Client: My target is a bacterial O-acetyl-ADP-ribose deacetylase, with a phenylalanine sitting in a loop at the rim of the site. My starting point is an 85-residue minibinder.

Target: MLEACRRLGGCPTGEARLTEGYLLPARYVIHTVGPVWQGGDCGEPALLAACYRNSLALAARQGVASIAFPAISCGVYGYPLEAACALAVTTLRHWLSGCDHPLLEVRLVAFDALALRAYQRALEA

Starting binder: RRRVRIRAARPSRETIRRAAELFRELSRRWGGDSDEARRAAIANAAFVVEISEEDDRRFRRDAVIIVVDDEFYPDLYLELQLLLQ

Backbone model:
């Protein structure tokens, strides 16, 4: 895994890069870099949305049926949790309805209870 | 138009614990890579453990796992450490 990351070099914020899954139980791995929160006036929402869109586009081009995302930009990067989760769900829904793709399932992996509740709230809206 | 299922899930405490154990092992074996490389390895390990614990074999075979490189991994690492205390 780290070897593949080194071969990609640096990945600009908002972009995504695809590698093979190697020994992982997934066919592919997508690497993406989300924004560090600087108050919301440095393009952070657009960059976060770009992470989701570019990752979805890469996955769809490979013909896979499912994808799992972490909570991009939350935690020490400081993106407000509720806003980040709402933006993730909104971006996913818009992209998935707006083009032809093979995806059947998207999983949002929440590493704490606050993130899980924020995702659930966004999904209910 | 086909509906895509979007689901949110939290890894089990056991999944988090196993990811932290893998982090300790990887750090020992590498012995000197940057803190960023070690954090990236832990992020990858946490996703591997999460996907490995899913019961849906179709999902695992067709899945793409998102790894957040660089500045995002410290958040994930800190959360794993806190959850395992």

Consultant: That is target Phe111, just beyond a strand that pairs with the binder's first strand. The binder's second strand lies between two other target strands. All structures here are modelled, and every effect on binding is a prediction drawn from them.

Client: Binder Arg5 makes backbone hydrogen bonds to target Leu104 and Val106. Binder Val64, in the second strand, rests against target Tyr28, Ile30 and Ile67. Should I worry about Arg5→Lys/Val64→Met?

Consultant: No, predicted binding hardly changes, so the start remains the working design. Lys5 keeps the backbone bonds and the charge. Met64 reaches target Ala59 and Gln62 but loses backbone bonds to Ser66 and Ala68, perhaps an even trade.

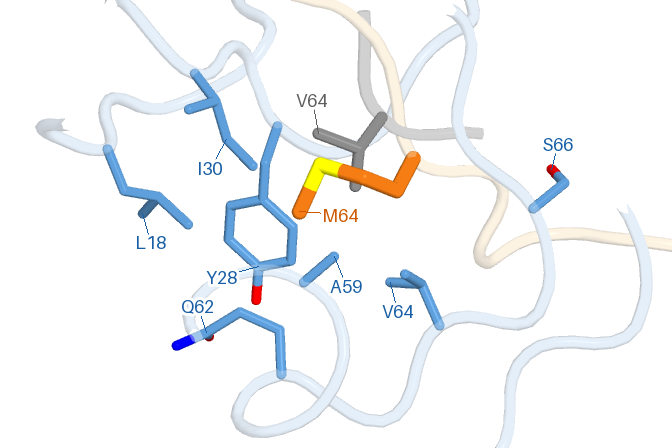
Val64→Met near target Tyr28, Ile30 and Ala59, with the old side chain gray, the new one orange and target residues blue. Throughout, dashed lines are the polar contacts of just the one model drawn; the description keeps to bonds found in a majority of the models.

Client: Predict the consequence of Ile66→Met/Asp70→Phe/Glu71→Val. Binder Ile66 sits against target Ile30, Ile67, Phe69 and Pro70, while the two loop acids only graze target Tyr77.

Consultant: Probably no change in engagement, so we keep the start. Met66 gives up that packing and bonds through its backbone to target Ile30 and Thr32, as binder Val67 did, suggesting the strand slips. Phe70 and Val71 find no lasting partner for their hydrophobic surface.

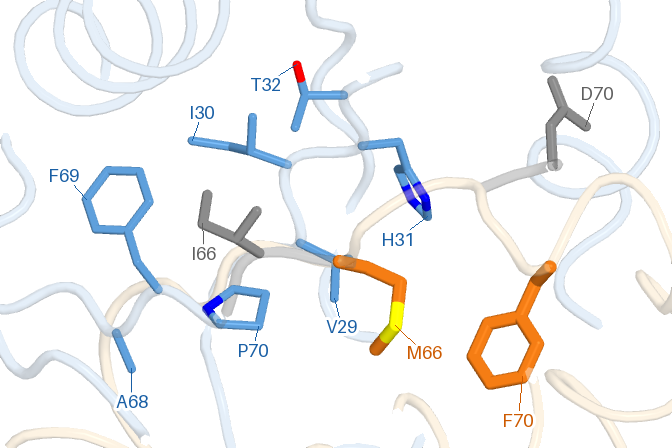
Ile66→Met and Asp70→Phe, with target Ile30, Thr32, Phe69 and Pro70.

Client: Binder Ala63 hydrogen-bonds to target Arg27 and Ser66, and helical Asp75 has no stable target contact. True or false: Ala63→Tyr/Asp75→Glu binds less tightly.

Consultant: False; predicted binding is roughly equal, and neither is kept. Tyr63 loses those bonds and merely brushes its neighbours, while Glu75 reaches target Leu2. The contacts don't clearly explain the tie.

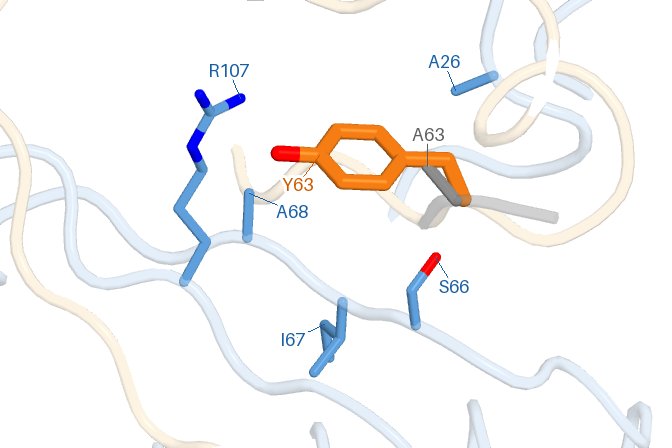
Ala63→Tyr beside target Ala26, Ser66, Ile67 and Ala68.

Client: Binder Arg10, in a loop, lies against target Asp112 and Ala113, and Val64 still sits among target Tyr28, Ile30 and Ile67. With Arg10→Leu/Val64→Ala, do we lose affinity?

Consultant: No, we are predicted to gain it, and this becomes the working design. Leu10 settles against target Ala110, Phe111, Asp112 and Leu116, a largely nonpolar patch that plausibly suits leucine. Ala64 touches less but preserves the backbone bonds to target Ser66 and Ala68. Either substitution could be responsible.

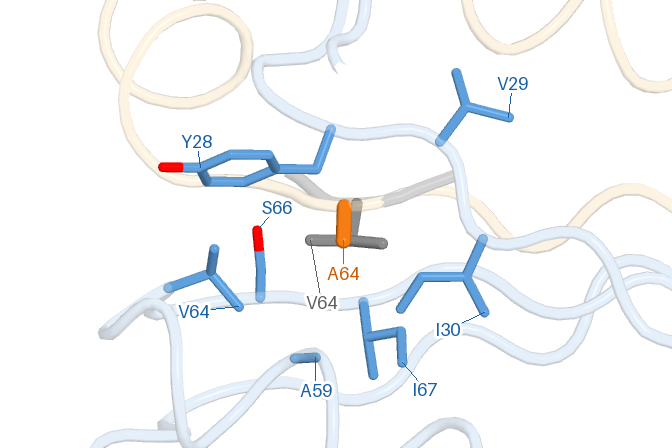
Val64→Ala among target Tyr28, Ile30, Ser66 and Ile67.

Client: Should Arg1→Thr/Pro11→Phe be avoided? Binder Arg1 hydrogen-bonds to the backbone of target Ser97, and loop residue Pro11 leans on target Val109.

Consultant: Yes, predicted binding drops. Thr1 touches Ser97 without the bond. Phe11 adds contact with target Ala110 and Phe111, but binder Asp62 loses its backbone bonds to target Ala65 and Ser66. The local gain may come at the expense of pairing elsewhere.

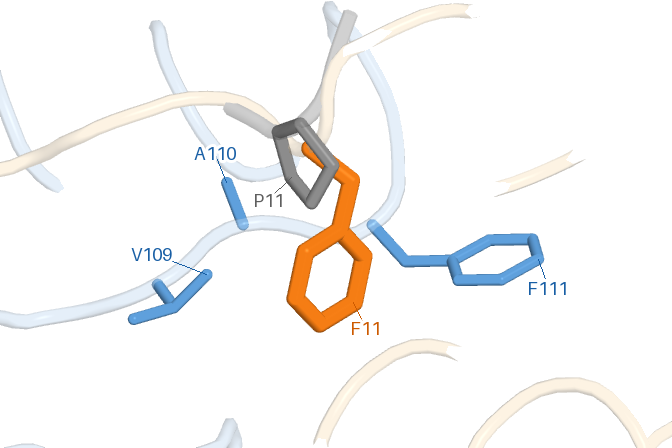
Pro11→Phe next to target Val109, Ala110 and Phe111.

Client: I'm worried Ala64→Pro/Ile66→Gly might wreck binding. Both binder residues pair with the target backbone around Ala68, and Ile66 nestles against target Ile30 and Phe69. Should I be?

Consultant: Yes, binding is predicted to worsen sharply, with no reliable placement of the binder. Proline lacks the amide hydrogen used in strand pairing, and glycine adds flexibility while removing a hydrophobic side chain. Together they probably undo this strand.

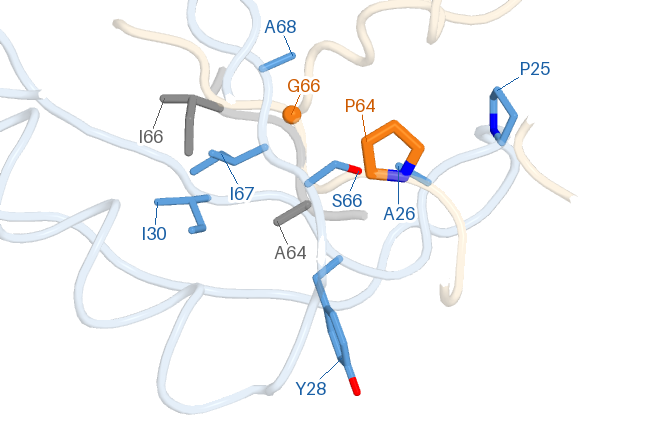
Ala64→Pro and Ile66→Gly, with target Tyr28, Ile30, Ile67 and Ala68.

Client: What do you expect from Ala8→Ile/Glu36→Lys? Binder Ala8, in the first strand, touches target Tyr119, and helical Glu36 touches target Val76.

Consultant: Probably weaker engagement. Ile8 reaches target Leu116, Gln120 and Leu123 too, but the binder shifts, and its Ile6 and Leu10 lose hydrophobic contacts. Lys36 has no regular partner. Isoleucine may be too bulky beneath that target helix, though the charge reversal could also contribute.

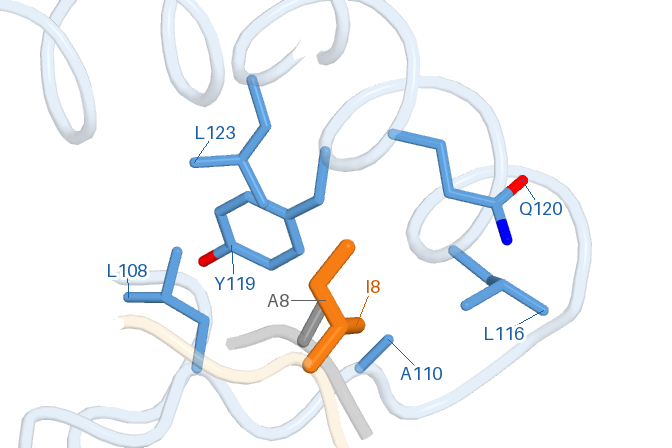
Ala8→Ile facing target Leu116, Tyr119, Gln120 and Leu123.

Client: In the working design, binder Arg5 forms a salt bridge with target Glu105, and binder Glu54 forms one with target Arg107. True or false: Arg5→Gln/Glu54→Asp binds less tightly.

Consultant: True, it is predicted to bind less tightly. Asp54 keeps its bridge, whereas Gln5 retains only the backbone bonds, and some second-strand contacts fade. Since lysine was tolerated earlier, positive charge may help at position 5, but the shorter acid could matter too.

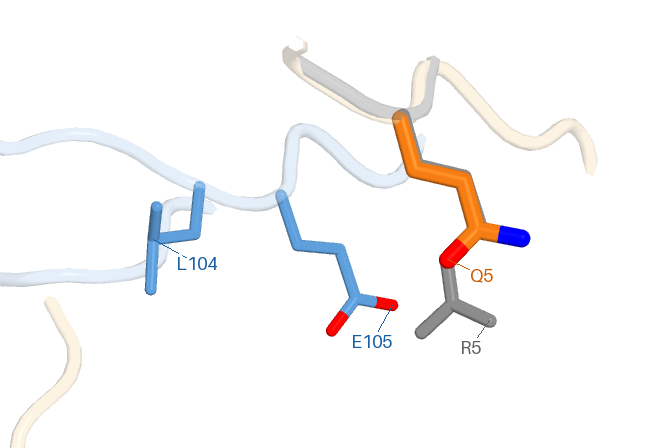
Arg5→Gln beside target Leu104 and Glu105.

Client: Does Val4→Leu/Phe47→Val/Ile66→Val cost us affinity? Binder Val4 touches target Leu96 and Leu104, helical Phe47 covers target Ala68, Phe69, Pro70 and Val109, and Ile66 also meets Phe69 and Pro70.

Consultant: No, predicted affinity rises, and all three enter the working design. Leu4 adds target Leu103. Val47 keeps Pro70 and Val109, and Val66 keeps most of its packing and its backbone bond. Binder Ile42 now reaches target Phe111, although the Arg5 salt bridge lapses. Trimming two side chains that share a surface may let the helix seat better, but no single substitution can be credited.

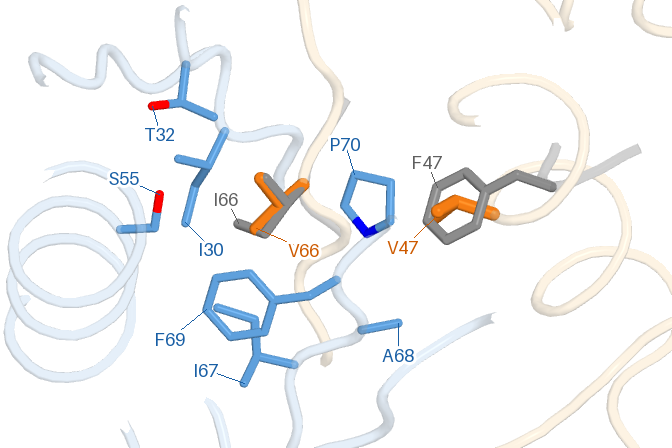
Phe47→Val and Ile66→Val, with target Ile30, Ile67, Phe69 and Pro70.

Client: In that same binder helix, Ala43 skims target Pro70 and Phe111, while Glu50 lies on target Val109 and forms a salt bridge with Arg107. Is Ala43→Asp/Glu50→Gly one to avoid?

Consultant: Yes, binding is expected to drop. Gly50 forfeits the bridge, Asp43 makes only glancing contact, and binder Ile42 leaves target Phe111. A charge near nonpolar surface and a helix-loosening glycine are both plausible causes.

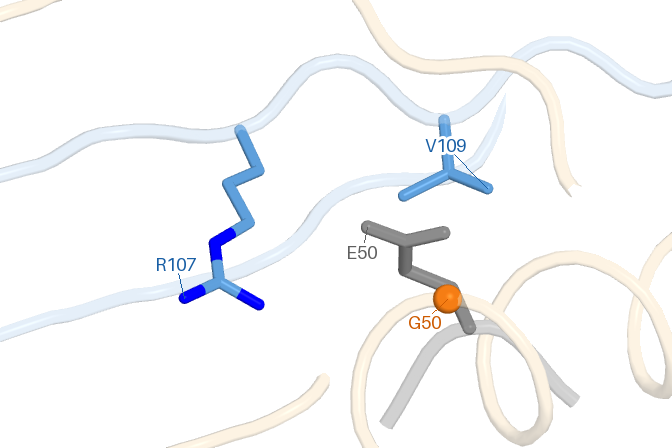
Glu50→Gly opposite target Arg107 and Val109.

Client: Should Ala8→Ser/Ile65→Thr worry me? Binder Ala8 rests on target Tyr119, and Ile65, in the second strand, on target Ala26 and Val29.

Consultant: Yes, predicted binding is far worse. Ser8 still touches Tyr119. Thr65 keeps its backbone bonds but loses the side-chain packing, and the binder shifts. Both put hydroxyls against nonpolar surface, which suggests that pairing alone is not enough.

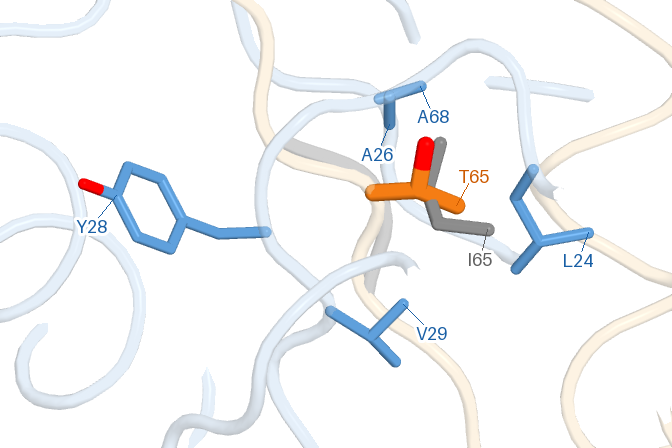
Ile65→Thr near target Leu24, Ala26 and Val29.

Client: Predict the effect of Asp62→Tyr/Tyr77→Gln. Binder Asp62 has a salt bridge to target Arg27 and backbone bonds to Ala65 and Ser66. Binder Tyr77, in a helix, lies against target His31.

Consultant: Probably much weaker engagement. Tyr62 keeps only the backbone bonds. Gln77 gains hydrogen bonds to target Thr19 and His31, yet the binder moves, and its Ile42 and Ala46 leave target Phe111. Bulk at 62 or the missing ring at 77 may unseat it.

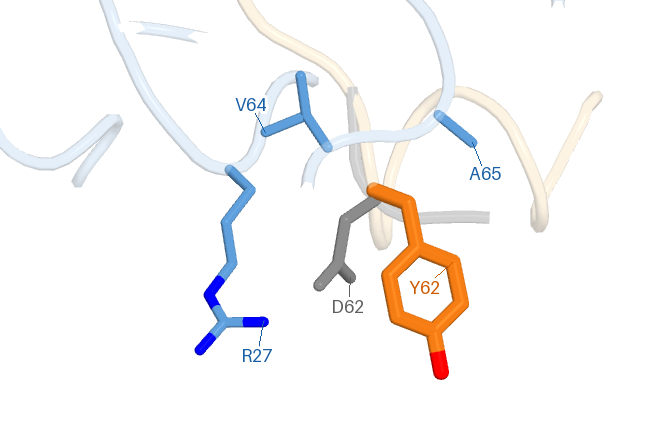
Asp62→Tyr beside target Arg27, Val64 and Ala65.

Client: Binder Ala46 touches target Phe111, Glu50 bridges to target Arg107, and Arg61 has no consistent target contact. True or false: Ala46→Gln/Glu50→Leu/Arg61→Tyr weakens binding.

Consultant: True, severely so in the prediction, which yields no trustworthy complex. I can only infer that glutamine crowds Phe111 or that leucine leaves Arg107 short of a charged partner. Tyr61 cannot be ruled out.

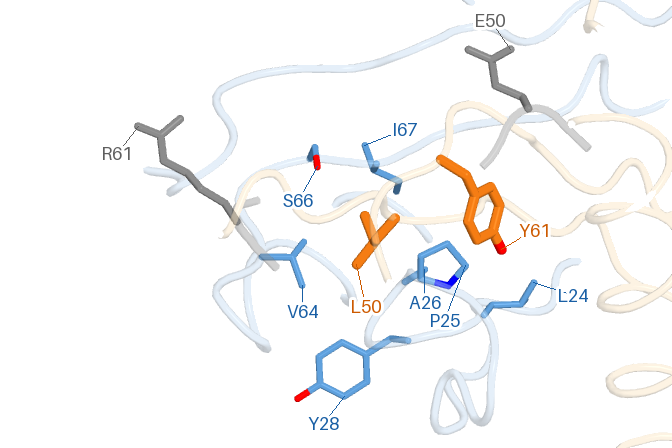
Glu50→Leu and Arg61→Tyr, overlaid on the working design's pose, with target Leu24, Pro25, Tyr28 and Ser66.

Client: If we make Ala46→Gly/Leu78→Val, do we lose affinity? Binder Ala46 sits on target Phe111, and helical Leu78 has no steady hold on the target.

Consultant: Yes, computed affinity falls. Val78 picks up target Leu23, but Gly46 and binder Ile42 both lose Phe111. Alanine's methyl group may be the right size for that ring, and both replacements also favor helices less.

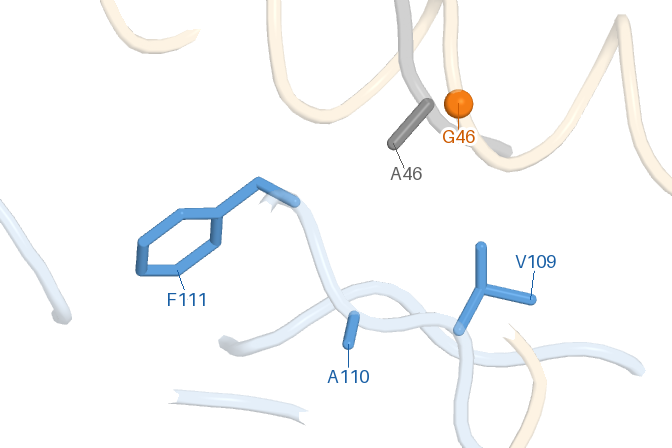
Ala46→Gly near target Val109, Ala110 and Phe111.

Client: Should we avoid Leu10→Arg/Phe59→Leu/Leu82→Ala? Binder Leu10 contacts target Phe111 and Leu116, Phe59 lies on target Ser66 and Arg107, and Leu82 makes no lasting target contact.

Consultant: Yes, modelled binding drops. Arg10 still reaches Leu116 but loses Phe111, Leu59 leaves Arg107, and Ala82 stays clear of the target. That fits the earlier gain with leucine at 10, though losing an aromatic ring against arginine may also hurt.

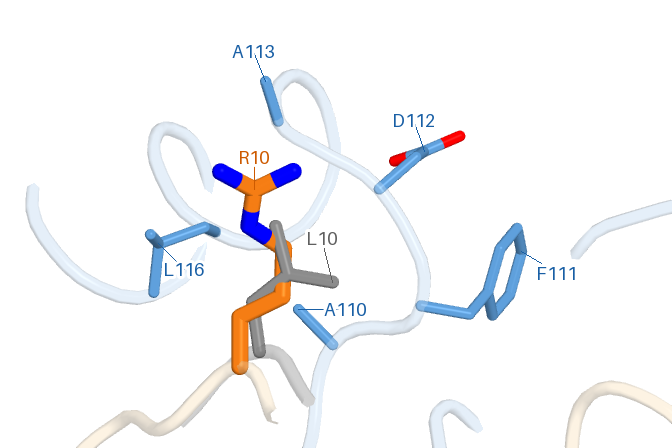
Leu10→Arg among target Ala110, Phe111, Asp112 and Leu116.

Client: Binder Asp62 still bridges to target Arg27, and Val67, in the second strand, touches target Val29 and His31. Might Asp62→Asn/Val67→Phe wreck binding?

Consultant: No, it is predicted to enhance it, and both are kept. Asn62 gives up the bridge but holds its backbone bonds and touches target Val64, so the charge appears dispensable. Phe67 stays paired with target Ile30 and Thr32 and reaches Leu24, perhaps covering that hydrophobic surface better. Their shares can't be separated.

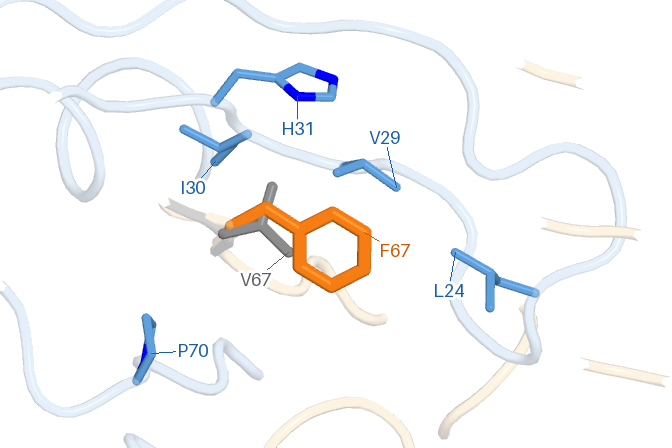
Val67→Phe with target Leu24, Val29 and His31.

Client: Which design is best overall?

Consultant: That one, carrying Val4→Leu/Arg10→Leu/Phe47→Val/Asp62→Asn/Val64→Ala/Ile66→Val/Val67→Phe. It is predicted to bind far better than the start, with a confidently modelled interface.

Final binder: RRRLRIRAALPSRETIRRAAELFRELSRRWGGDSDEARRAAIANAAVVVEISEEDDRRFRRNAAIVFVDDEFYPDLYLELQLLLQ

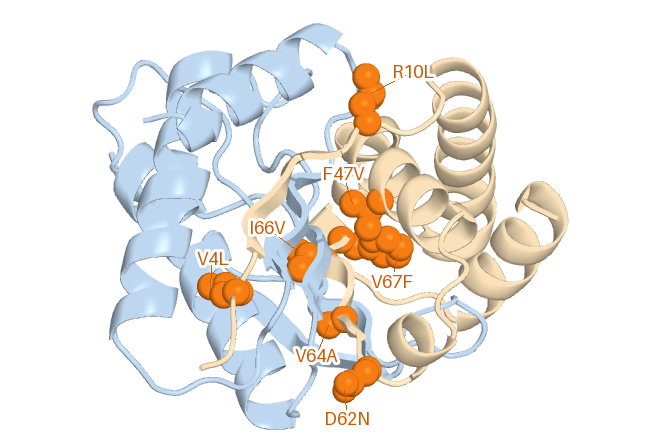
The final complex, with the target pale blue, the binder pale orange and side chains that differ from the start as orange spheres.

Client: So what does this target want?

Consultant: The predictions favor backbone pairing backed by well-sized hydrophobic side chains. Binder residues 5, 7 and 9 pair along target Leu104 to Ala110, and residues 62 to 67 pair between the target strands carrying Ile30 and Ala68. Leu4 and Ile6 meet target Leu96, and a small Ala8 fits against target Tyr119. The second strand does best with Ala64, Ile65, Val66 and Phe67.

Around target Phe111 they favor binder Leu10, Ile42 and Ala46, with a compact Val47 nearby. They also favor acids at binder 50 and 54 facing target Arg107, and a basic residue at 5 near target Glu105.

They disfavor proline or glycine in the second strand, glycine in the contacting helix, hydroxyls at 8 and 65, and added bulk at 8, 46 or 62. Because substitutions always came in groups, each preference is an inference.